# Fitting a minibinder to ComK

How can one small protein satisfy both charged and oily surfaces? This site on the Bacillus competence protein ComK sets aspartates and glutamates, which need polar partners when buried, beside leucines, methionines and tyrosines, which offer nonpolar packing.

Target sequence: MEQTTSSYLSSILINTKRKIEKKIIMMEVMNDYLMDTSTYALLPYFHERYQTEIIDEDGIYYSEERPEEILRLSYLTYGASYEGRRDSVIYMTNYVQKTPILTFQEEKVISIPTHSPDHMDCAWIMYHQIRQLVPTNRNSCIIKLRNYTEIEVQASHQTMKQQMQKAGQTLDPGTGCPIYLL

Starting binder sequence: MDLELVEEIVKILLEEEGLSAEEIAEILERRFKEKGLSKIERRYYRHKIRKTLKKKARELGRDYKEIRYKFLR

This is the structural model for those sequences.
């Protein structure tokens, strides 16, 4: 039995909500997942076997592959490398840190990292799927997605605001027009 | 990508309700081998098959979750 702290009650409520949501959807493993336009987020998952919790329009999936591995394999399948796509964004925008990645150029789909890609807490969120950022703690933020799912990331609200701004500039660097107007 | 193959496999999955997960895996392996697909190409075909299956099952009023367990590992 794990010992608890004064923040225990908040953790119980969040964990209870997640358990109910997982029970309704049914946990499902997909070790060969590839990103496409239905992808909402790739979340690091700290489990003895599964490394990624996948938020998709079709449901929540779990993979033994790390988030960055799924991302890299998806790009390889679509005929481009992660590094090439990152370099392109850097060339267009000069954003070198936590660079947004133009995942599906024709559909203008951008993946936003919450941390540097090699960070254990780094999540990847699809810019177009974000409805709202809600601050929670100094170092965390709740992201409300278009399908009304809520996820928590270990990056501050300010960090996520900056990432949203970078993604918008990546899509339209000359005008600053937000992606949601497209 | 051979969309006809994808649709053929999806049709099998929707129509052959008695197939086990093992029988489905054998069907996929045979078809992928006959086409000479690489490991990465097979991953892309599986991805497309799953997405197409969900759309078709929804259109038919079928329970995708009951069908997909046979396709997932």
């Amino acid at each position: 039995m794990e010992q608890t702290t004064s923040s225990y009650l908040s953790s119980i409520l969040i964990n209870t909500k997640r358990k109910i949501e997982k029970k309704i959807i049914m946990m499902e493993v997909m070790n060969d997942y590839l990103m496409d336009t239905s992808t909402y987020a790739l979340l690091p998952y700290f489990h003895e076997r599964y490394q990624t919790e996948i938020i998709d329009e079709d449901g929540i999936y779990y993979s033994e592959e790390r988030p960055e591995e799924i991302l890299r394999l998806s790009y390889l399948t679509y005929g481009a490398s992660y590094e090439g796509r990152r370099d392109s964004v850097i060339y267009m925008t000069n954003y070198v840190q936590k660079t947004p990645i133009l995942t599906f150029q024709e559909e203008k789909v951008i993946s936003i990292p919450t941390h540097s890609p090699d960070h254990m807490d780094c999540a990847w969120i699809m810019y177009h799927q974000i409805r709202q950022l809600v601050p929670t703690n100094r170092n965390s933020c709740i992201i409300k997605l278009r399908n009304y799912t809520e996820i928590e990331v270990q990056a501050s609200h300010q960090t996520m605001k900056q990432q949203m701004q970078k993604a918008g500039q990546t899509l339209d660097p000359g005008t600053g027009c937000p992606i949601y107007l497209l | 990508m051979d969309l006809e193959l994808v649709e053929e496999i999806v049709k099998i999955l929707l129509e052959e309700e008695g197939l086990s997960a093992e029988e489905i895996a054998e069907i996929l392996e045979r078809r992928f081998k006959e086409k000479g697909l690489s490991k990465i190409e097979r991953r892309y075909y599986r991805h497309k098959i799953r997405k197409t299956l969900k759309k078709k099952a929804r259109e038919l009023g079928r329970d995708y979750k009951e069908i997909r367990y046979k396709f997932l590992r």

All structures and binding outcomes here are computed, not measured. The binder initially docks mainly through its third helix, and each design is made from, and compared with, the running best.

## Lys54Phe

Can phenylalanine replace the binder's Lys54? The result is a large predicted loss, with no reliable docked structure. In helix 3, Lys54 forms a salt bridge with the target's Asp58 and hydrogen-bonds to its backbone. Phenylalanine can do neither, which probably explains the loss.

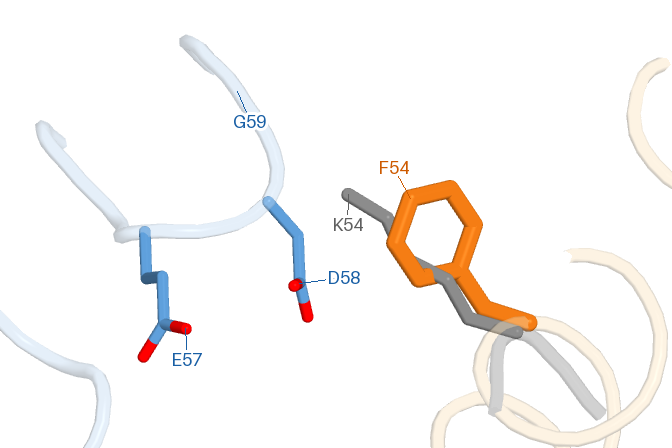
Lys54Phe overlaid on the earlier pose near Glu57, Asp58 and Gly59, with the old side chain gray, the new one orange and target residues blue. Throughout, dashed lines are the polar contacts of just the one model drawn; the text goes by what most predictions agree on, which may be fewer bonds.

## Lys35Glu and Arg46Phe

What do Lys35Glu and Arg46Phe change? Together they are predicted to be neutral. Position 35, in helix 2, makes no lasting contact. In helix 3, Phe46 rests against the target's Asp32, which Arg46 only grazes. That packing may offset the polar bonds that binder Arg43 and Arg50 lose to Asp32.

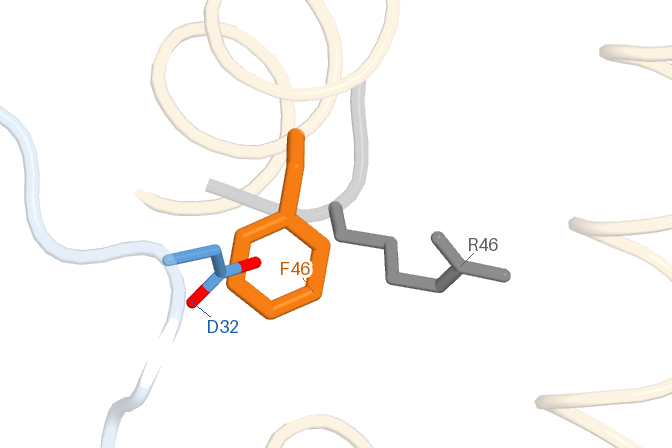
Arg46Phe beside the target's Asp32.

## Val6Ile and Lys70Arg

Do Val6Ile and Lys70Arg matter? The modelled interaction is essentially unchanged. These substitutions, in helices 1 and 4, preserve side-chain character, and neither position engages ComK steadily before or after.

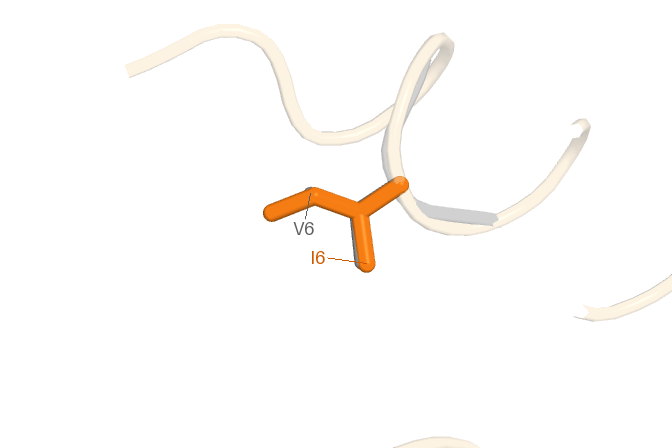
Val6Ile, with the old binder overlaid on the new pose and no target residue close enough to show.

## Leu19Lys

What happens when Leu19Lys puts a charge in a binder loop? There is a predicted gain, and this design becomes the running best. Neither side chain holds a contact with ComK. Binder Arg50 gains a hydrogen bond to the backbone of target Asp32, but the contacts do not explain how position 19 acts.

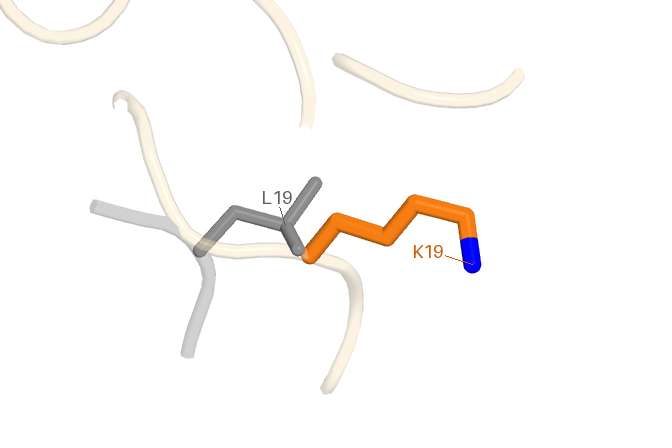
Leu19Lys, with no target residue close enough to show.

## Arg43Phe and Arg68Lys

How does the binder respond to Arg43Phe with Arg68Lys? The pair is predicted to be strongly deleterious, leaving no trustworthy pose. Arg43, in helix 3, bonds to the target's Glu65 and the backbone of Asp32 and Tyr33, while lying against Leu34 and Leu73. Arg68, in helix 4, engages target Glu28 and Tyr61. Phenylalanine gives up charge and hydrogen bonding, making it the likelier cause, though lysine may contribute.

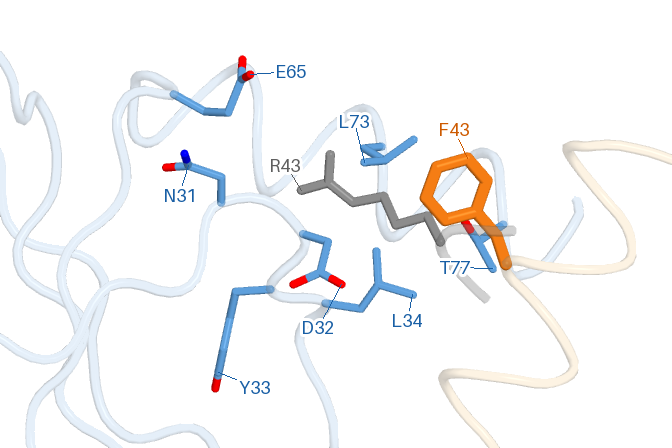
Arg43Phe among target residues including Asp32, Tyr33, Leu34, Glu65 and Leu73.

## Arg46Lys

Can lysine stand in for the binder's Arg46? The substitution is predicted to be neutral. In the running best, Arg46 forms a salt bridge with target Asp32, and Lys46 keeps it, as suits another long, positive side chain. Arginine stays.

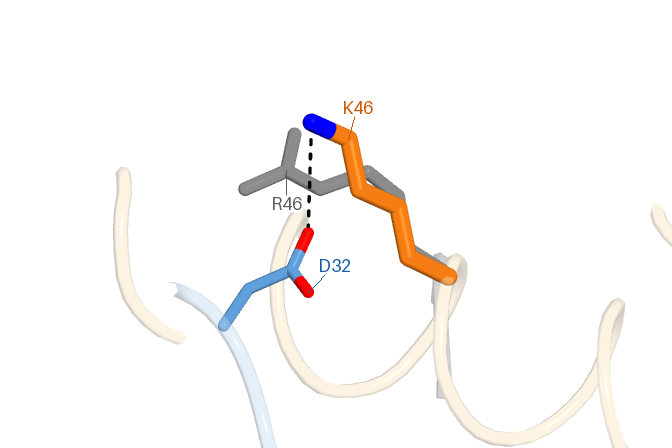
Arg46Lys beside the target's Asp32.

## Ile40Val

What does Ile40Val do in helix 3? Computed binding holds about level, so it is not carried forward. Ile40 leans on the target's Leu73, whereas the smaller valine meets Thr77, apparently trading one modest contact for another.

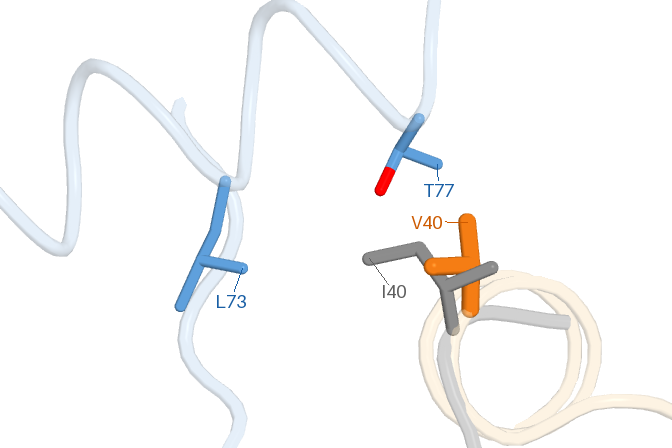
Ile40Val near the target's Leu73 and Thr77.

## Ile40Leu and Tyr44Leu

How do Ile40Leu and Tyr44Leu fare together? The modelled interaction gets stronger, and both enter the running best. Leu40 brushes the target's Leu73, Leu76 and Thr77, where isoleucine sits against Leu73. Leu44 preserves tyrosine's contact with Thr77, and binder Arg68 gains packing with target Met30. Leucine favors helices and may fit this largely nonpolar patch better, but neither substitution can be credited alone.

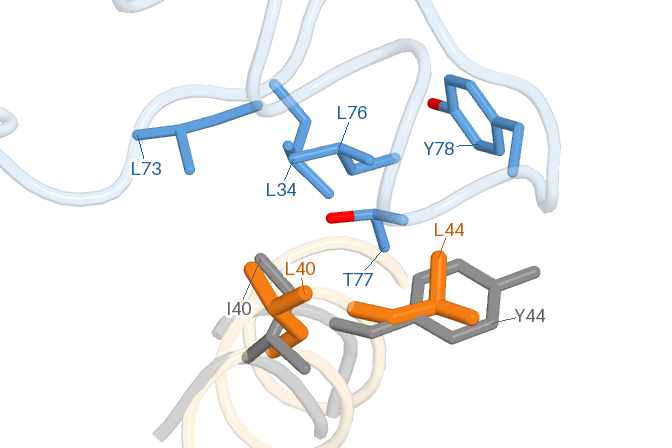
Tyr44Leu and Ile40Leu near the target's Leu34, Leu73, Leu76, Thr77 and Tyr78.

## Lys48Val and Lys56Arg

What follows from Lys48Val and Lys56Arg, both in helix 3? The pair is computed to be favorable and joins the running best. Neither lysine has a steady partner, but Val48 packs against the target's Met92, and Arg56 grazes Tyr91 and Tyr95. The binder shifts, bringing Leu3 and Glu7 of helix 1 onto target Tyr91, with Glu7 hydrogen-bonding to it, while giving up some contacts at Met30, Asp32 and Asp58. Wider nonpolar packing plausibly helps, though each substitution's share is unknown.

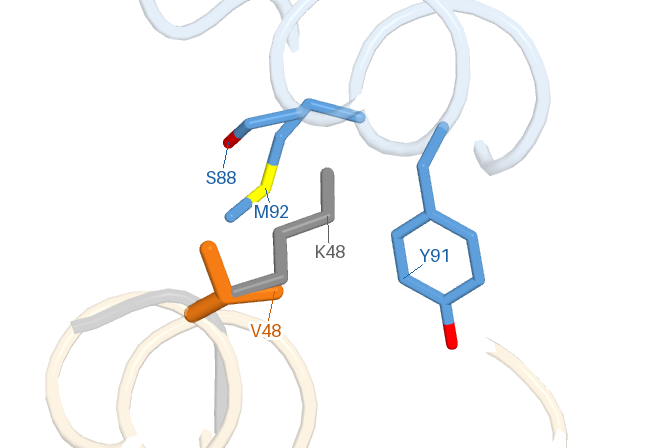
Lys48Val near the target's Ser88, Tyr91 and Met92, with the old binder overlaid on the new pose.

## Arg43Ser and Glu59Phe

What is the effect of Arg43Ser with Glu59Phe? They are predicted to destabilize the complex greatly. Ser43 still touches target Asp32 and Leu34, but loses arginine's links to Glu65, Leu73 and the Tyr33 backbone. Phe59, further along helix 3, loses glutamate's faint contact with target Val96. The pose moves and helix 1 leaves Tyr91. Serine's short reach is the more probable culprit.

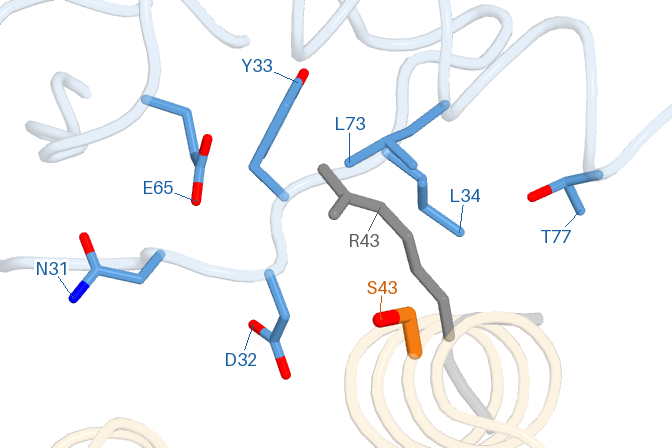
Arg43Ser among target residues including Asp32, Tyr33, Leu34, Glu65 and Leu73.

## Val48Met and Arg68Lys

How do Val48Met and Arg68Lys compare with the running best? The modelled interaction gets weaker. Met48 lacks valine's contact with target Met92, so a longer nonpolar chain need not pack better. Lys68 retains polar bonds to target Glu28, Asp58 and Tyr61, but not arginine's packing against the latter two. Binder Glu7 also releases Tyr91. Either substitution could be responsible.

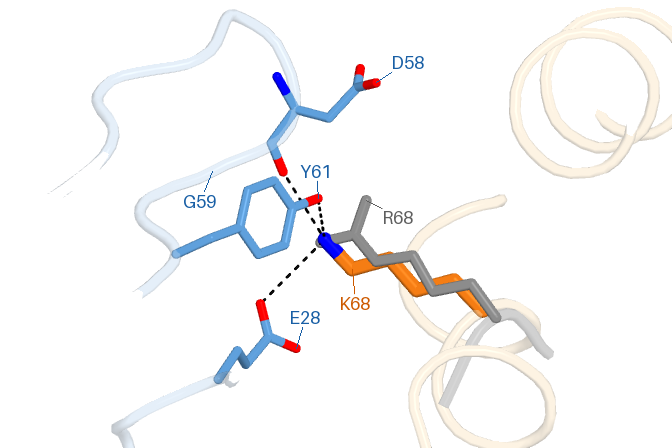
Arg68Lys near the target's Glu28, Asp58, Gly59 and Tyr61.

## Arg50Gln and Arg73Leu

What comes of Arg50Gln with Arg73Leu? The combination is computed to be unfavorable. In helix 3, uncharged Gln50 keeps the packing against target Met30 but forfeits the Asp32 salt bridge, a plausible cause. Leu73, at the binder's tail, loses only a light touch on target Val29. In the shifted pose, binder Leu44 and His47 gain contacts around target Tyr33 and Leu34, while helix 1 loses Tyr91.

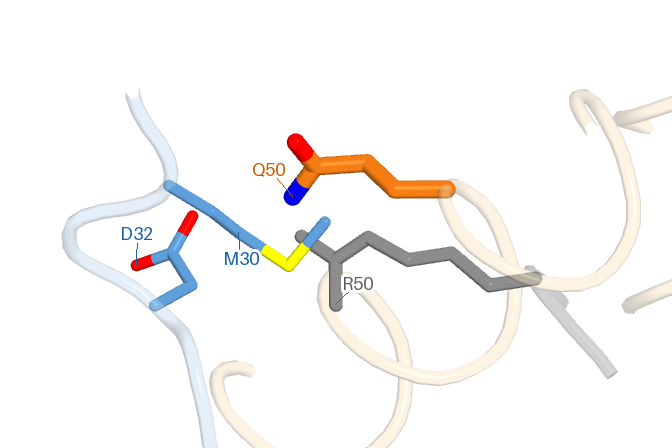
Arg50Gln near the target's Met30 and Asp32.

## Tyr69Ser

Does Tyr69Ser in helix 4 make a difference? It is predicted to be neutral and is not kept. Tyr69 has no steady partner, and serine just reaches target Glu28. The binder moves, losing helix 1's contacts with Tyr91, while its Arg50 and Lys65 gain hydrogen bonds to the backbones of target Asp32 and Asp58. The Tyr91 contacts therefore seem replaceable.

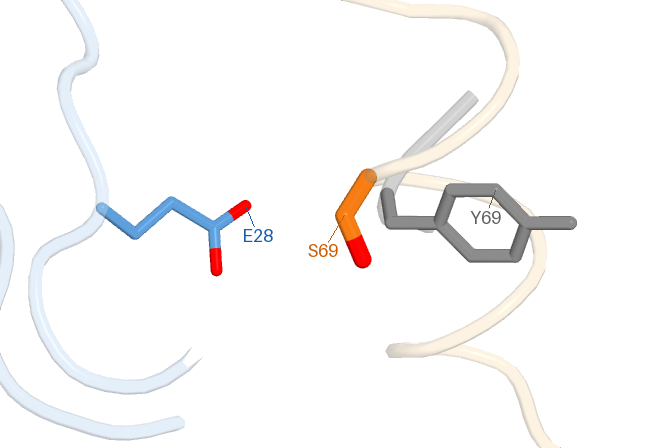
Tyr69Ser near the target's Glu28.

## Glu41Asp and Arg56Phe

Where do Glu41Asp and Arg56Phe lead? They bring a large predicted loss, and no dependable pose emerges. Beforehand, these helix 3 residues only skim the target, Glu41 at Ser81 and Arg56 at Tyr91 and Tyr95. Such light contacts do not explain the result, although aspartate's poorer helix propensity or phenylalanine's rigid bulk might contribute.

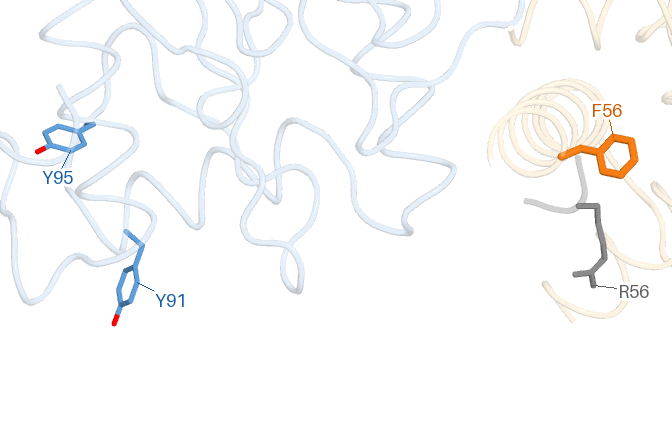
Arg56Phe near the target's Tyr91 and Tyr95.

## Val6Ile and Arg46Ile

What happens with Val6Ile and Arg46Ile? They are predicted to destabilize the complex. Ile46 loses arginine's salt bridge and most of its contact with target Asp32. Ile6 loses valine's slight touch on target Tyr91, and binder Leu3 and Glu7 also leave that ring. Charge alone is an incomplete explanation, since Phe46 is tolerated in an earlier design. Isoleucine may lack the reach, or position 6 may matter more now that it borders the target.

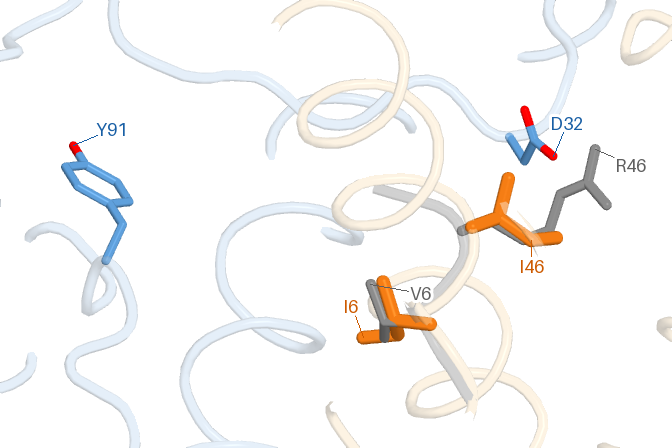
Arg46Ile and Val6Ile with the target's Asp32 and Tyr91.

## Leu3Tyr and Arg43Thr

What do Leu3Tyr and Arg43Thr bring? The pair is computed to be strongly unfavorable. Of arginine's target partners, Thr43 keeps only Leu34, and Tyr3 loses leucine's packing against Tyr91. The pose shifts, with some contacts gained in helix 4 but others lost at binder Glu7 and Arg46. Every replacement of Arg43 accompanies a large predicted loss, which implicates that position, although none is tested alone.

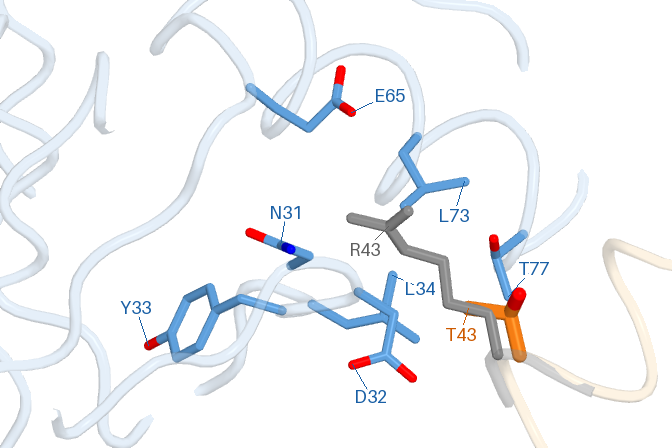
Arg43Thr among target residues including Asp32, Tyr33, Leu34, Glu65 and Leu73.

## What ComK wants from a binder

The best design carries Leu19Lys, Ile40Leu, Tyr44Leu, Lys48Val and Lys56Arg. It shows a large predicted gain over the start, with a confidently modelled interface.

Its sequence: MDLELVEEIVKILLEEEGKSAEEIAEILERRFKEKGLSKLERRLYRHVIRKTLKKRARELGRDYKEIRYKFLR

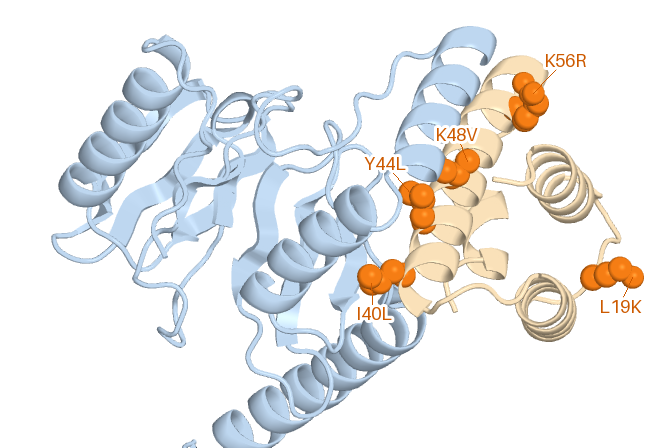
The whole final complex, with the target pale blue, the binder pale orange and side chains that differ from the start as orange spheres.

The predictions favor long, positive side chains facing ComK's acidic residues. Binder Arg43 reaches Glu65 and the Tyr33 backbone, Arg50 pairs with Asp32, Lys54 with Glu57 and Asp58, and Arg68 with Glu28 while packing against Tyr61. Position 46 accepts arginine or lysine. Binder His47 and Lys51 also engage target Asp36, but are never varied.

Against the target's helices, the predictions favor moderately sized aliphatic groups: binder Leu40 on Leu76, Leu44 on Thr77 and Tyr78, and Val48 on Met92. Binder Leu3 and Glu7 add useful-looking but replaceable contacts with Tyr91.

The predictions argue most directly against phenylalanine at binder position 54. With less certainty, because the substitutions come in pairs, they discourage replacing Arg43, removing Arg50's charge, placing isoleucine at 46, combining Met48 with Lys68, or combining Asp41 with Phe56.